User: The target is an HTH marR-type domain-containing protein from Oscillospiraceae.

Target sequence: MDQTREELLRAWMSLSAYIRGNRLLRELSMNEMLVCNLLYRRQEEGGPPVTATELCARTQLLKSQVNHILTAMESRGLIERARSQADRRVVHIHLLERALPLYRREHETVLDILEEIRSTLGEERTRQLTALMDEAVAAVNLHQKQRR

Starting nanobody, numbered sequentially: QVQLVESGGGSVQAGGSLRLSCAASGYTSGIFAMGWFRQAPGKEREGVAALLVSSGTGYYADSVKGRFTVSLDNAKNTVYLQMNSLKPEDTALYYCAAEPFPIKDLLDPNGYQYWGQGTQVTVSA

A model of the two together, with the target as the first chain:
């Protein structure tokens, strides 16, 4: 048995479960919060409207997962879908004002959970953890790009 | 409001060096990657070099490996592109870009949300 791969799997599962299990307010899933964050930042920066294709690309979620998330959020009045005036085949996604306080509250809850980890590990070790996680993601993406 | 400001462009003869800088400001959350892209007249914008902001690890297009180095100044959120052994084919408008979310290809311009205005690099034979 490859002990290193099993240890990594266990550590990943433990950290993920810790974050998920310590959320007291569960108005949004982690994936819904990611979608809200992307939409919120784009709207605050005055950038072009976001499409479902862009959400898939930036969240690394499957198209079916993104569609499920958007349908659920739309039914709750948190987003709207609108056809592009320039190309009616394109559907733009907009975060509605009603979603903002909900998103901010959930986002802060997650940051508070992560603060417990940072205070325990200290600034330097937290920064090292973040860098290693980012490098791991980048390595996986590079291998997928290079497969032919 | 996110702003990316490039500087350091100019004209040099082949074999020369230039150092580009890109200062990032106005972001409300972390940046995953910053990168340098270039566009020559009549060509598509292409990735040159990029790095992970959290680690400083650089990734390079094959055409510039060994000649260009991307680096990060942790204190100022400033990314540099050191360009050595410049060739006429390096002539282009160079753009800095930043992306807060993980992206599949750090050298794909379509993966980046925030862009600078560009700085011209001209390499004469």
């Amino acid at each position: 048995m490859d002990q290193t791969r099993e240890e990594l799997l266990r550590a990943w599962m433990s950290l993920s479960a810790y974050i998920r299990g310590n959320r007291l307010l569960r108005e949004l899933s982690m994936n819904e919060m990611l979608v809200c964050n992307l939409l919120y930042r784009r709207q605050e920066e005055g950038g072009p409207p976001v499409t479902a294709t862009e959400l898939c690309a930036r969240t690394q979620l499957l198209k079916s997962q993104v569609n499920h998330i958007l349908t659920a959020m739309e039914s709750r009045g948190l987003i709207e879908r609108a056809r592009s005036q320039a190309d009616r085949r394109v559907v733009h996604i907009h975060l509605l004002e009603r979603a903002l306080p909900l998103y901010r509250r959930e986002h802060e809850t997650v940051l508070d959970i992560l603060e417990e980890i940072r205070s325990t590990l200290g600034e330097e070790r937290t920064r090292q953890l973040t860098a290693l996680m980012d490098e791991a993601v980048a390595a996986v993406n590079l291998h997928q790009k290079q497969r032919r | 409001q996110v702003q990316l400001v490039e500087s350091g462009g100019g004209s040099v003869q082949a074999g020369g060096s230039l150092r580009l800088s890109c200062a990032a400001s106005g972001y409300t959350s972390g940046i995953f990657a910053m990168g340098w892209f270039r566009q020559a007249p009549g060509k598509e914008r292409e990735g040159v070099a990029a790095l992970l902001v959290s680690s400083g690890t650089g990734y390079y297009a094959d055409s510039v490996k060994g000649r260009f180095t991307v680096s990060l100044d942790n204190a100022k959120n400033t990314v540099y592109l050191q360009m050595n052994s410049l060739k006429p084919e390096d002539t282009a408008l160079y753009y800095c870009a930043a992306e807060p979310f993980p992206i599949k290809d750090l050298l794909d311009p379509n993966g980046y949300q925030y862009w600078g205005q560009g700085t011209q690099v001209t390499v004469s034979a």

Model: All structures and outcomes here come from prediction, and no binding has been measured.

User: Round 1 is T28A/P102L/D105E/Y114H in the nanobody. T28 grazes target R41, and P102 target R58 and Q60. D105 forms a salt bridge with target K145, and Y114 rests on target E45.

Model: The variant comes out behind in the prediction, so the start remains the reference. No reliable pose emerges, and no single mutation can be blamed.

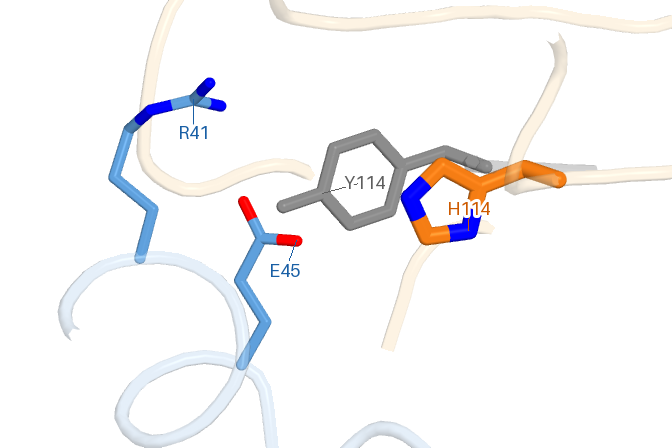
Y114H near target R41 and E45, with the old side chain gray, the new one orange and target residues blue. Each close-up shows one of several predicted models, with close polar atoms joined by dashes; a bond that most other predictions lack is treated as absent in the text.

User: Round 2 is S29Y/S55A/P100D/I103F. S29 hydrogen-bonds to target R41, S55 to target E135, and I103's backbone to target N141. P100 lies against R41.

Model: Predicted binding is stronger, making this the reference. Y29 lies against target R41 and hydrogen-bonds to target E44, while D100 forms a salt bridge with R41. A55 contacts target A131 and E135, and F103 grazes target R58. Giving R41 both an aromatic neighbor and an opposite charge plausibly helps.

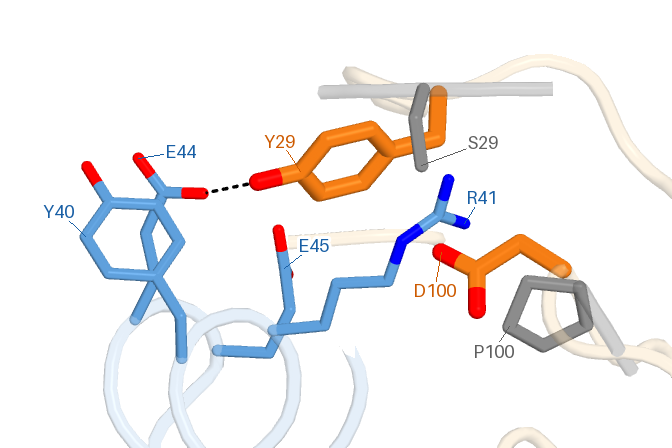
S29Y and P100D with target Y40, R41, E44 and E45.

User: Round 3 tries Y29W/S54Q. Y29 touches target R41 and E44; S54 touches target A131 and hydrogen-bonds to target D134.

Model: The pair is predicted to be very damaging, with no dependable pose. Both replacements are larger, so crowding is possible.

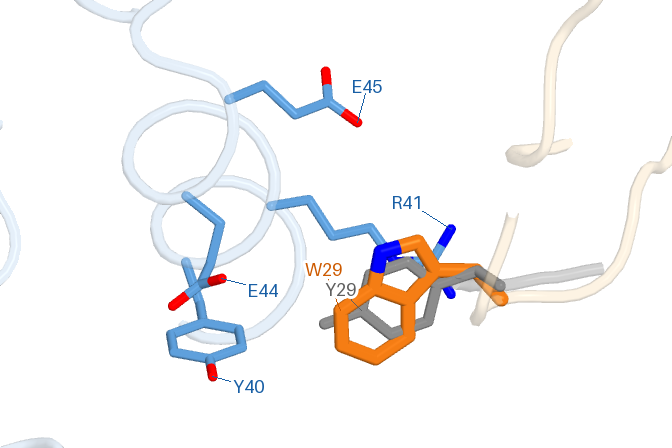
Y29W with target Y40, R41, E44 and E45.

User: What about F32Y/D105F in round 4? F32 only brushes target D134, and D105 pairs with target K145.

Model: It comes out ahead in the prediction and becomes the reference. Y32 still only brushes D134, while F105 lies across target N141 and K145. Covering the lysine's hydrocarbon stem may be worth more than an exposed charge pair. The gain comes even though binder D100 loses its salt bridge in this model.

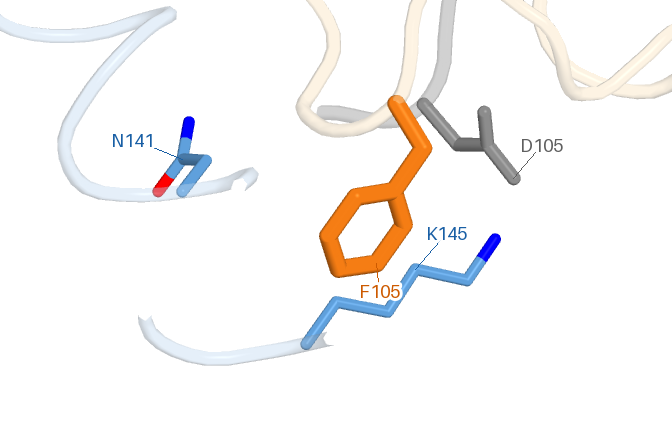
D105F with target N141 and K145.

User: Round 5 is L52K/S54G/F105R/Y114H. L52 sits on target D134, E135 and A138, and S54 on target A131 and D134. F105 covers target N141 and K145, and Y114 hydrogen-bonds to target E45.

Model: Predicted binding is much weaker, and the pose is unresolved. Several contacts are disturbed together, and R105 could also repel target K145.

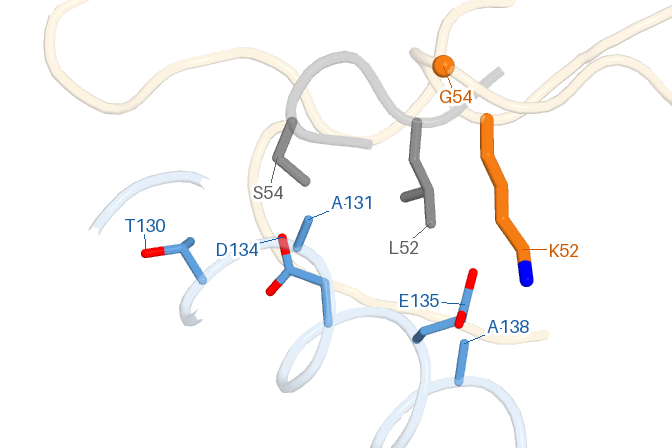
L52K and S54G with target T130, A131, D134, E135 and A138.

User: Round 6 brings S54V/Q113N. S54 touches target A131 and hydrogen-bonds to target D134; Q113 leans on and hydrogen-bonds to target R42.

Model: This is predicted to be advantageous and is the new reference. V54 nestles against target T130 and A131, its backbone bonding to target R127. N113 meets target P48 and hydrogen-bonds to target E54, while binder V2 and T28 gain backbone bonds to target E45. Valine probably suits the small nonpolar patch, though either mutation could be responsible.

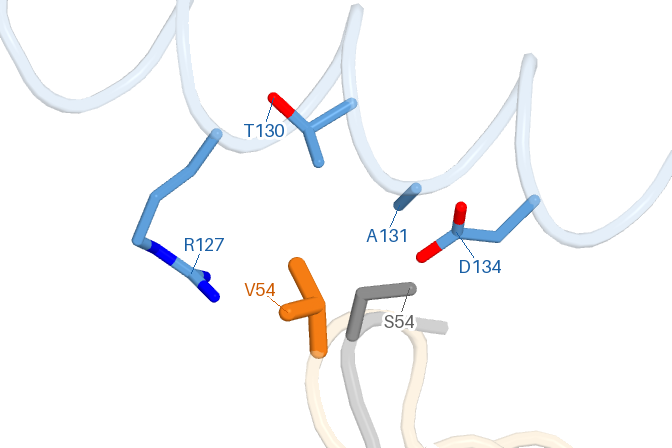
S54V with target R127, T130, A131 and D134.

User: Round 7 is Y29R/A55V/D100E/F101Y. Y29 now rests on target Y40, R41 and H107, and A55 on target A131 and E135. D100 again pairs with target R41, and F101 contacts target L34, L38 and R58.

Model: It falls far behind in the prediction and adopts a different pose. R29 pairs with target D134, V55 touches target A138, Y101 meets target R41, and E100 has no lasting partner. The new salt bridge apparently cannot replace the original fit.

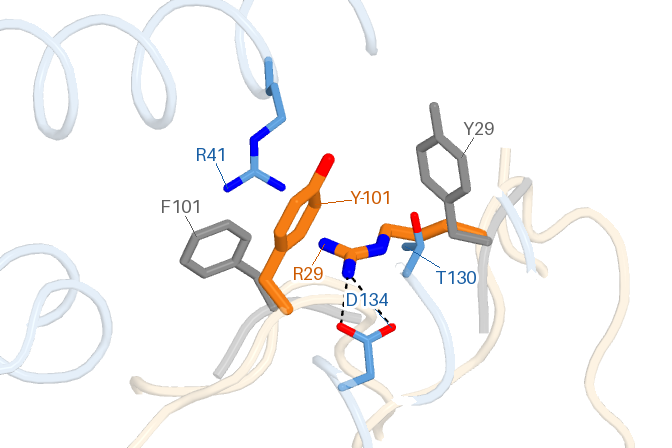
Y29R and F101Y with target R41, T130 and D134, the old binder laid onto the new pose.

User: Round 8 tries T28R/Y29V. T28 touches target E45 and bonds to it through the backbone; Y29 spans target Y40, R41 and H107.

Model: Predicted binding is weaker. R28 keeps the backbone bond but forms no salt bridge. V29 touches only target R41 and E45, and binder V2 and Y114 lose their bonds to E45. Valine seems too short to match tyrosine's reach.

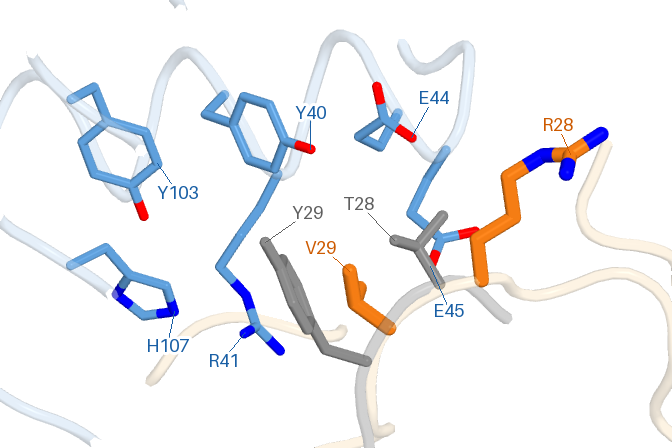
Y29V and T28R with target Y40, R41, E44, E45, Y103 and H107.

User: Round 9 is Y32G/L52N/N110K/Y114Q. Y32 rests on target D134, and L52 on target D134 and E135. N110 grazes target R58, while Y114 hydrogen-bonds to target E45 and touches target G47.

Model: The set is predicted to be severely damaging and yields no trustworthy pose. Losing both rings and the leucine probably removes too much packing surface.

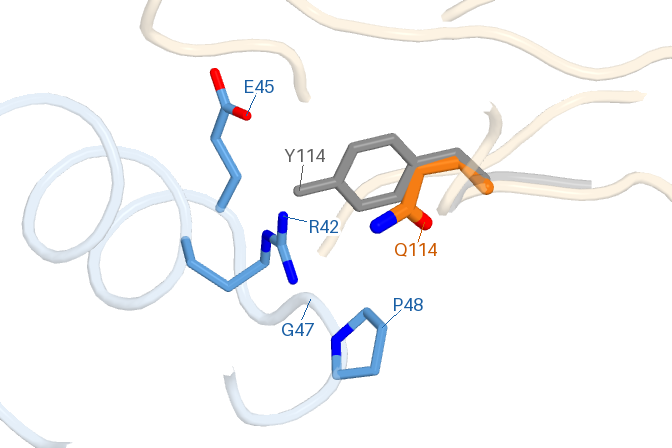
Y114Q with target R42, E45, G47 and P48, the variant laid onto the earlier pose.

User: And T57V/N113K in round 10? T57 hydrogen-bonds to target E135; N113 touches target P48 and hydrogen-bonds to target E54.

Model: Predicted binding is much weaker. V57 still touches E135 but lacks the bonding hydroxyl. K113 pairs with target E45 yet sits near the positive target R42, and binder V2 and T28 lose their backbone bonds to E45. Lost bonds and repulsion may both contribute.

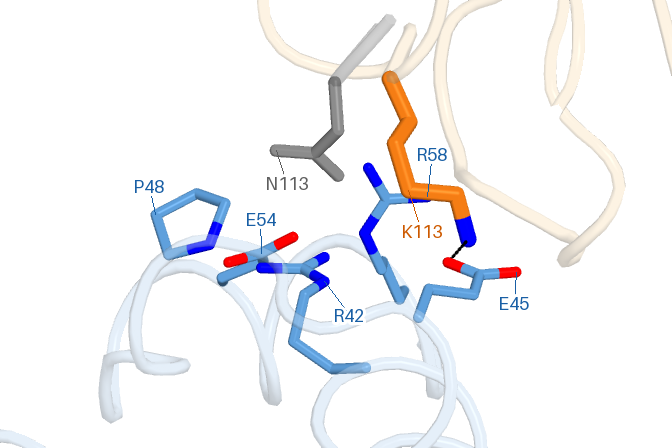
N113K with target R42, E45, P48, E54 and R58.

User: Round 11 is Y59F/F101Y. Y59 skims target E135 and A138; F101 lies against target L34, L38 and R58.

Model: This comes out behind in the prediction. F59 settles on target A138 and L142. Y101 keeps target L38 and R58 but trades L34 for R41, suggesting that a hydroxyl fits poorly beside the leucines.

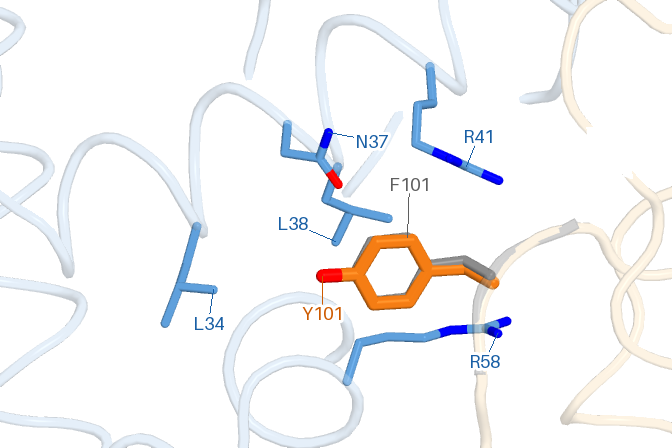
F101Y with target L34, N37, L38, R41 and R58.

User: Round 12 tries L52K/G111A. L52 lies on target D134 and E135, and G111's backbone bonds to target R58.

Model: The prediction puts it far behind, with a shifted pose. K52 forms a salt bridge with E135, A111's backbone bonds to target R147 instead, and binder A55 loses target A131 and E135. Leucine's shape may matter more than charge pairing, or the added methyl at 111 may displace the loop.

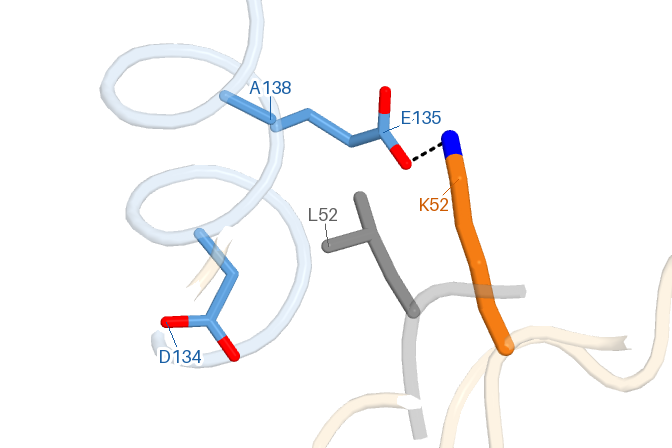
L52K with target D134, E135 and A138.

User: Round 13 is P102Y/Y112P. Both original residues only skim target R58.

Model: The pair is predicted to be damaging. Y102 reaches target V137 and P112 still skims R58, but binder Y29 loses target H107, and binder D100 its backbone bond to target R41. Relocating a rigid proline may reshape CDR3.

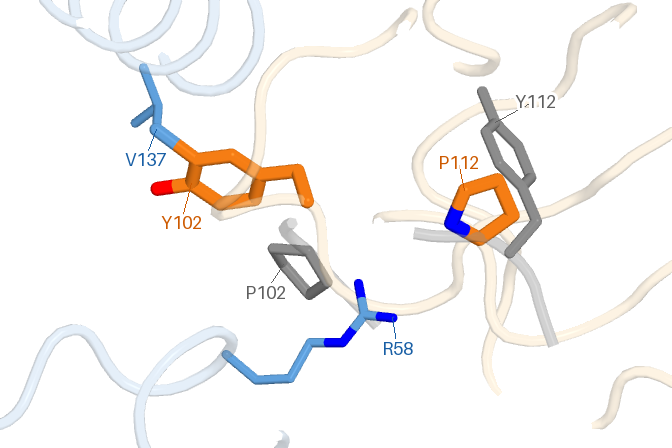
P102Y and Y112P with target R58 and V137.

User: Round 14 is V54N/F105Y. V54 contacts target R127, T130 and A131; F105 covers target N141 and K145.

Model: Predicted binding is weaker. Y105 keeps the same partners. N54 retains A131 and hydrogen-bonds to target D134, as serine did, but loses R127 and T130. Nonpolar packing seems the better use of this position.

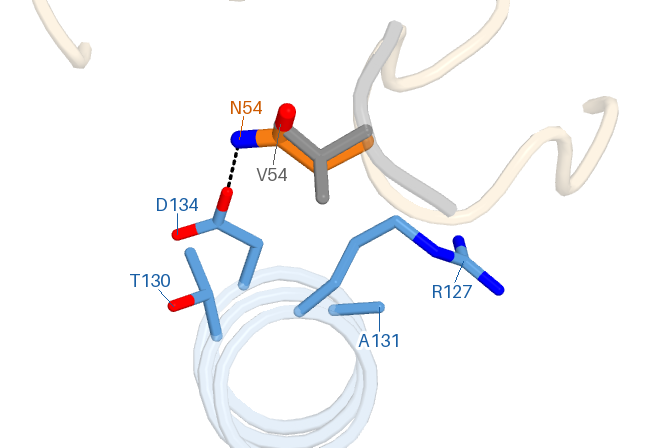
V54N with target R127, T130, A131 and D134.

User: Round 15 tries F105S/Y114H. F105 rests on target N141 and K145, and Y114 on target E45 and G47.

Model: It comes out behind in the prediction. S105 only grazes K145, and H114 only grazes E45, which also loses its backbone bonds with binder V2 and T28. Both smaller side chains probably fall short of their partners.

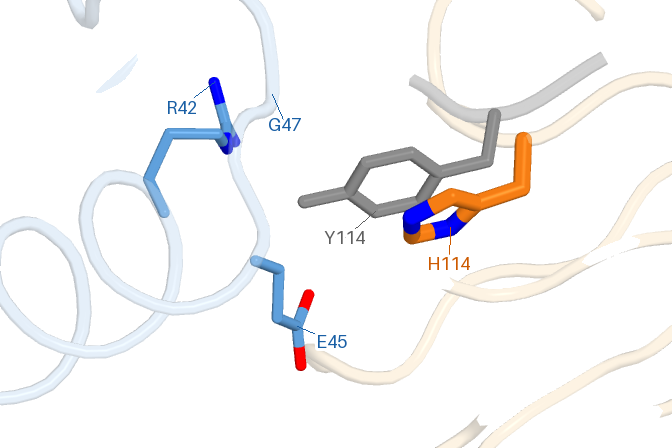
Y114H with target R42, E45 and G47.

User: Round 16 is G30D/A55Y/F101M/F103E. G30 brushes target R41, and F103 target R58 and N141. A55 sits on target A131 and E135, and F101 on target L34, L38 and R58.

Model: These are predicted to be highly damaging, and no credible pose results. Crowding at 55 or losing the ring at 101 could explain it.

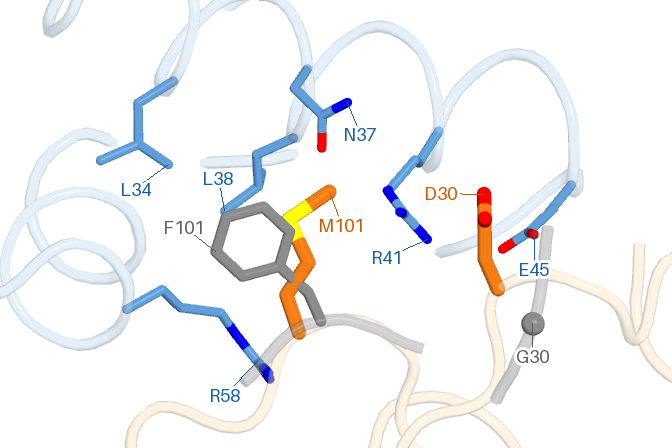
F101M and G30D with target L34, N37, L38, R41, E45 and R58, the variant laid onto the earlier pose.

User: Round 17 is G30Q/T57N. G30 skims target R41; T57 touches and hydrogen-bonds to target E135.

Model: Predicted binding is far weaker, although both replacements keep those contacts. Binder V2, Y29 and L52 lose contacts with target E45, H107 and E135, respectively. The local contacts do not explain so large a drop, though CDR1 may need glycine's flexibility.

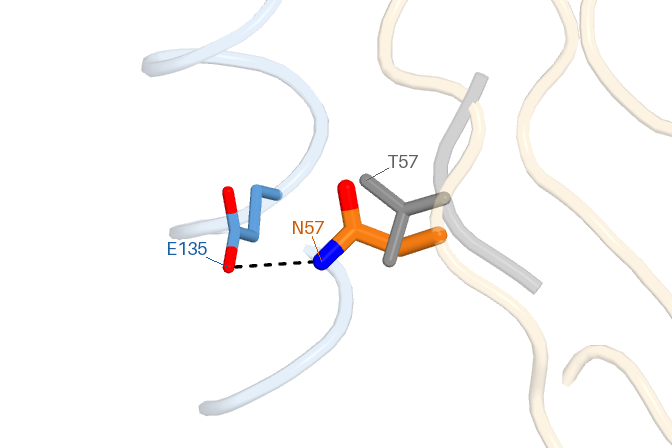
T57N with target E135.

User: Round 18 is Y27F/G58P. Y27 grazes target E45, and G58 has no lasting target contact.

Model: The variant comes out ahead in the prediction and becomes the reference. F27 still only grazes E45 and P58 has no steady partner, but binder Y59 now rests on target L142. Proline may stiffen CDR2, though the contacts leave the gain largely unexplained.

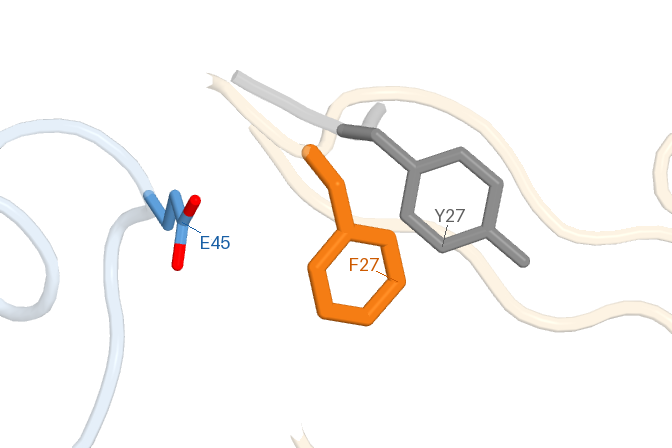
Y27F with target E45.

User: Which design is best overall?

Model: The round 18 design, which carries Y27F/S29Y/F32Y/S54V/S55A/G58P/P100D/I103F/D105F/Q113N. It is far ahead of the start in the prediction, with a confidently modelled interface.

Final sequence: QVQLVESGGGSVQAGGSLRLSCAASGFTYGIYAMGWFRQAPGKEREGVAALLVVAGTPYYADSVKGRFTVSLDNAKNTVYLQMNSLKPEDTALYYCAAEDFPFKFLLDPNGYNYWGQGTQVTVSA

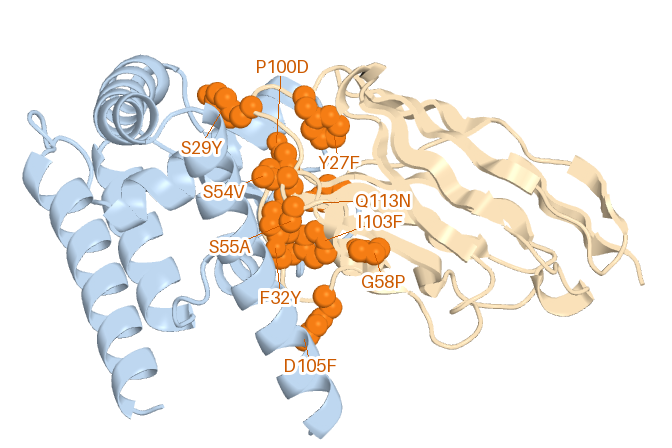
The whole final complex, with the target pale blue, the binder pale orange and side chains that differ from the start as orange spheres.

User: What does this target want from a binder?

Model: The predictions favor close packing supported by hydrogen bonds, although mutations always came in groups, so individual preferences are inferred.

In CDR3, they favor phenylalanine at 101 against target L34, L38 and R58, and at 105 over target N141 and K145. Acidic E99 and D100 pair with target R58 and R41, G111's backbone bonds to R58, and neutral N113 bonds to target E54. In CDR1, tyrosine at 29 spans target Y40, R41 and H107. Binder V2, T28 and Y114 together hold target E45.

Along target T130 to E135, the predictions favor nonpolar L52, V54 and A55 in CDR2, with T57's hydroxyl bonding to E135. Nearby, binder Y32 rests on target D134, and Y59 on target L142.

They disfavor designs that enlarge 30 or 55, put polar side chains at 52 or 54, or replace Y29, F101 or Y114. Adding positive charge to reach the target's acidic residues also fares poorly: every such design comes out behind in the prediction, even when a salt bridge forms.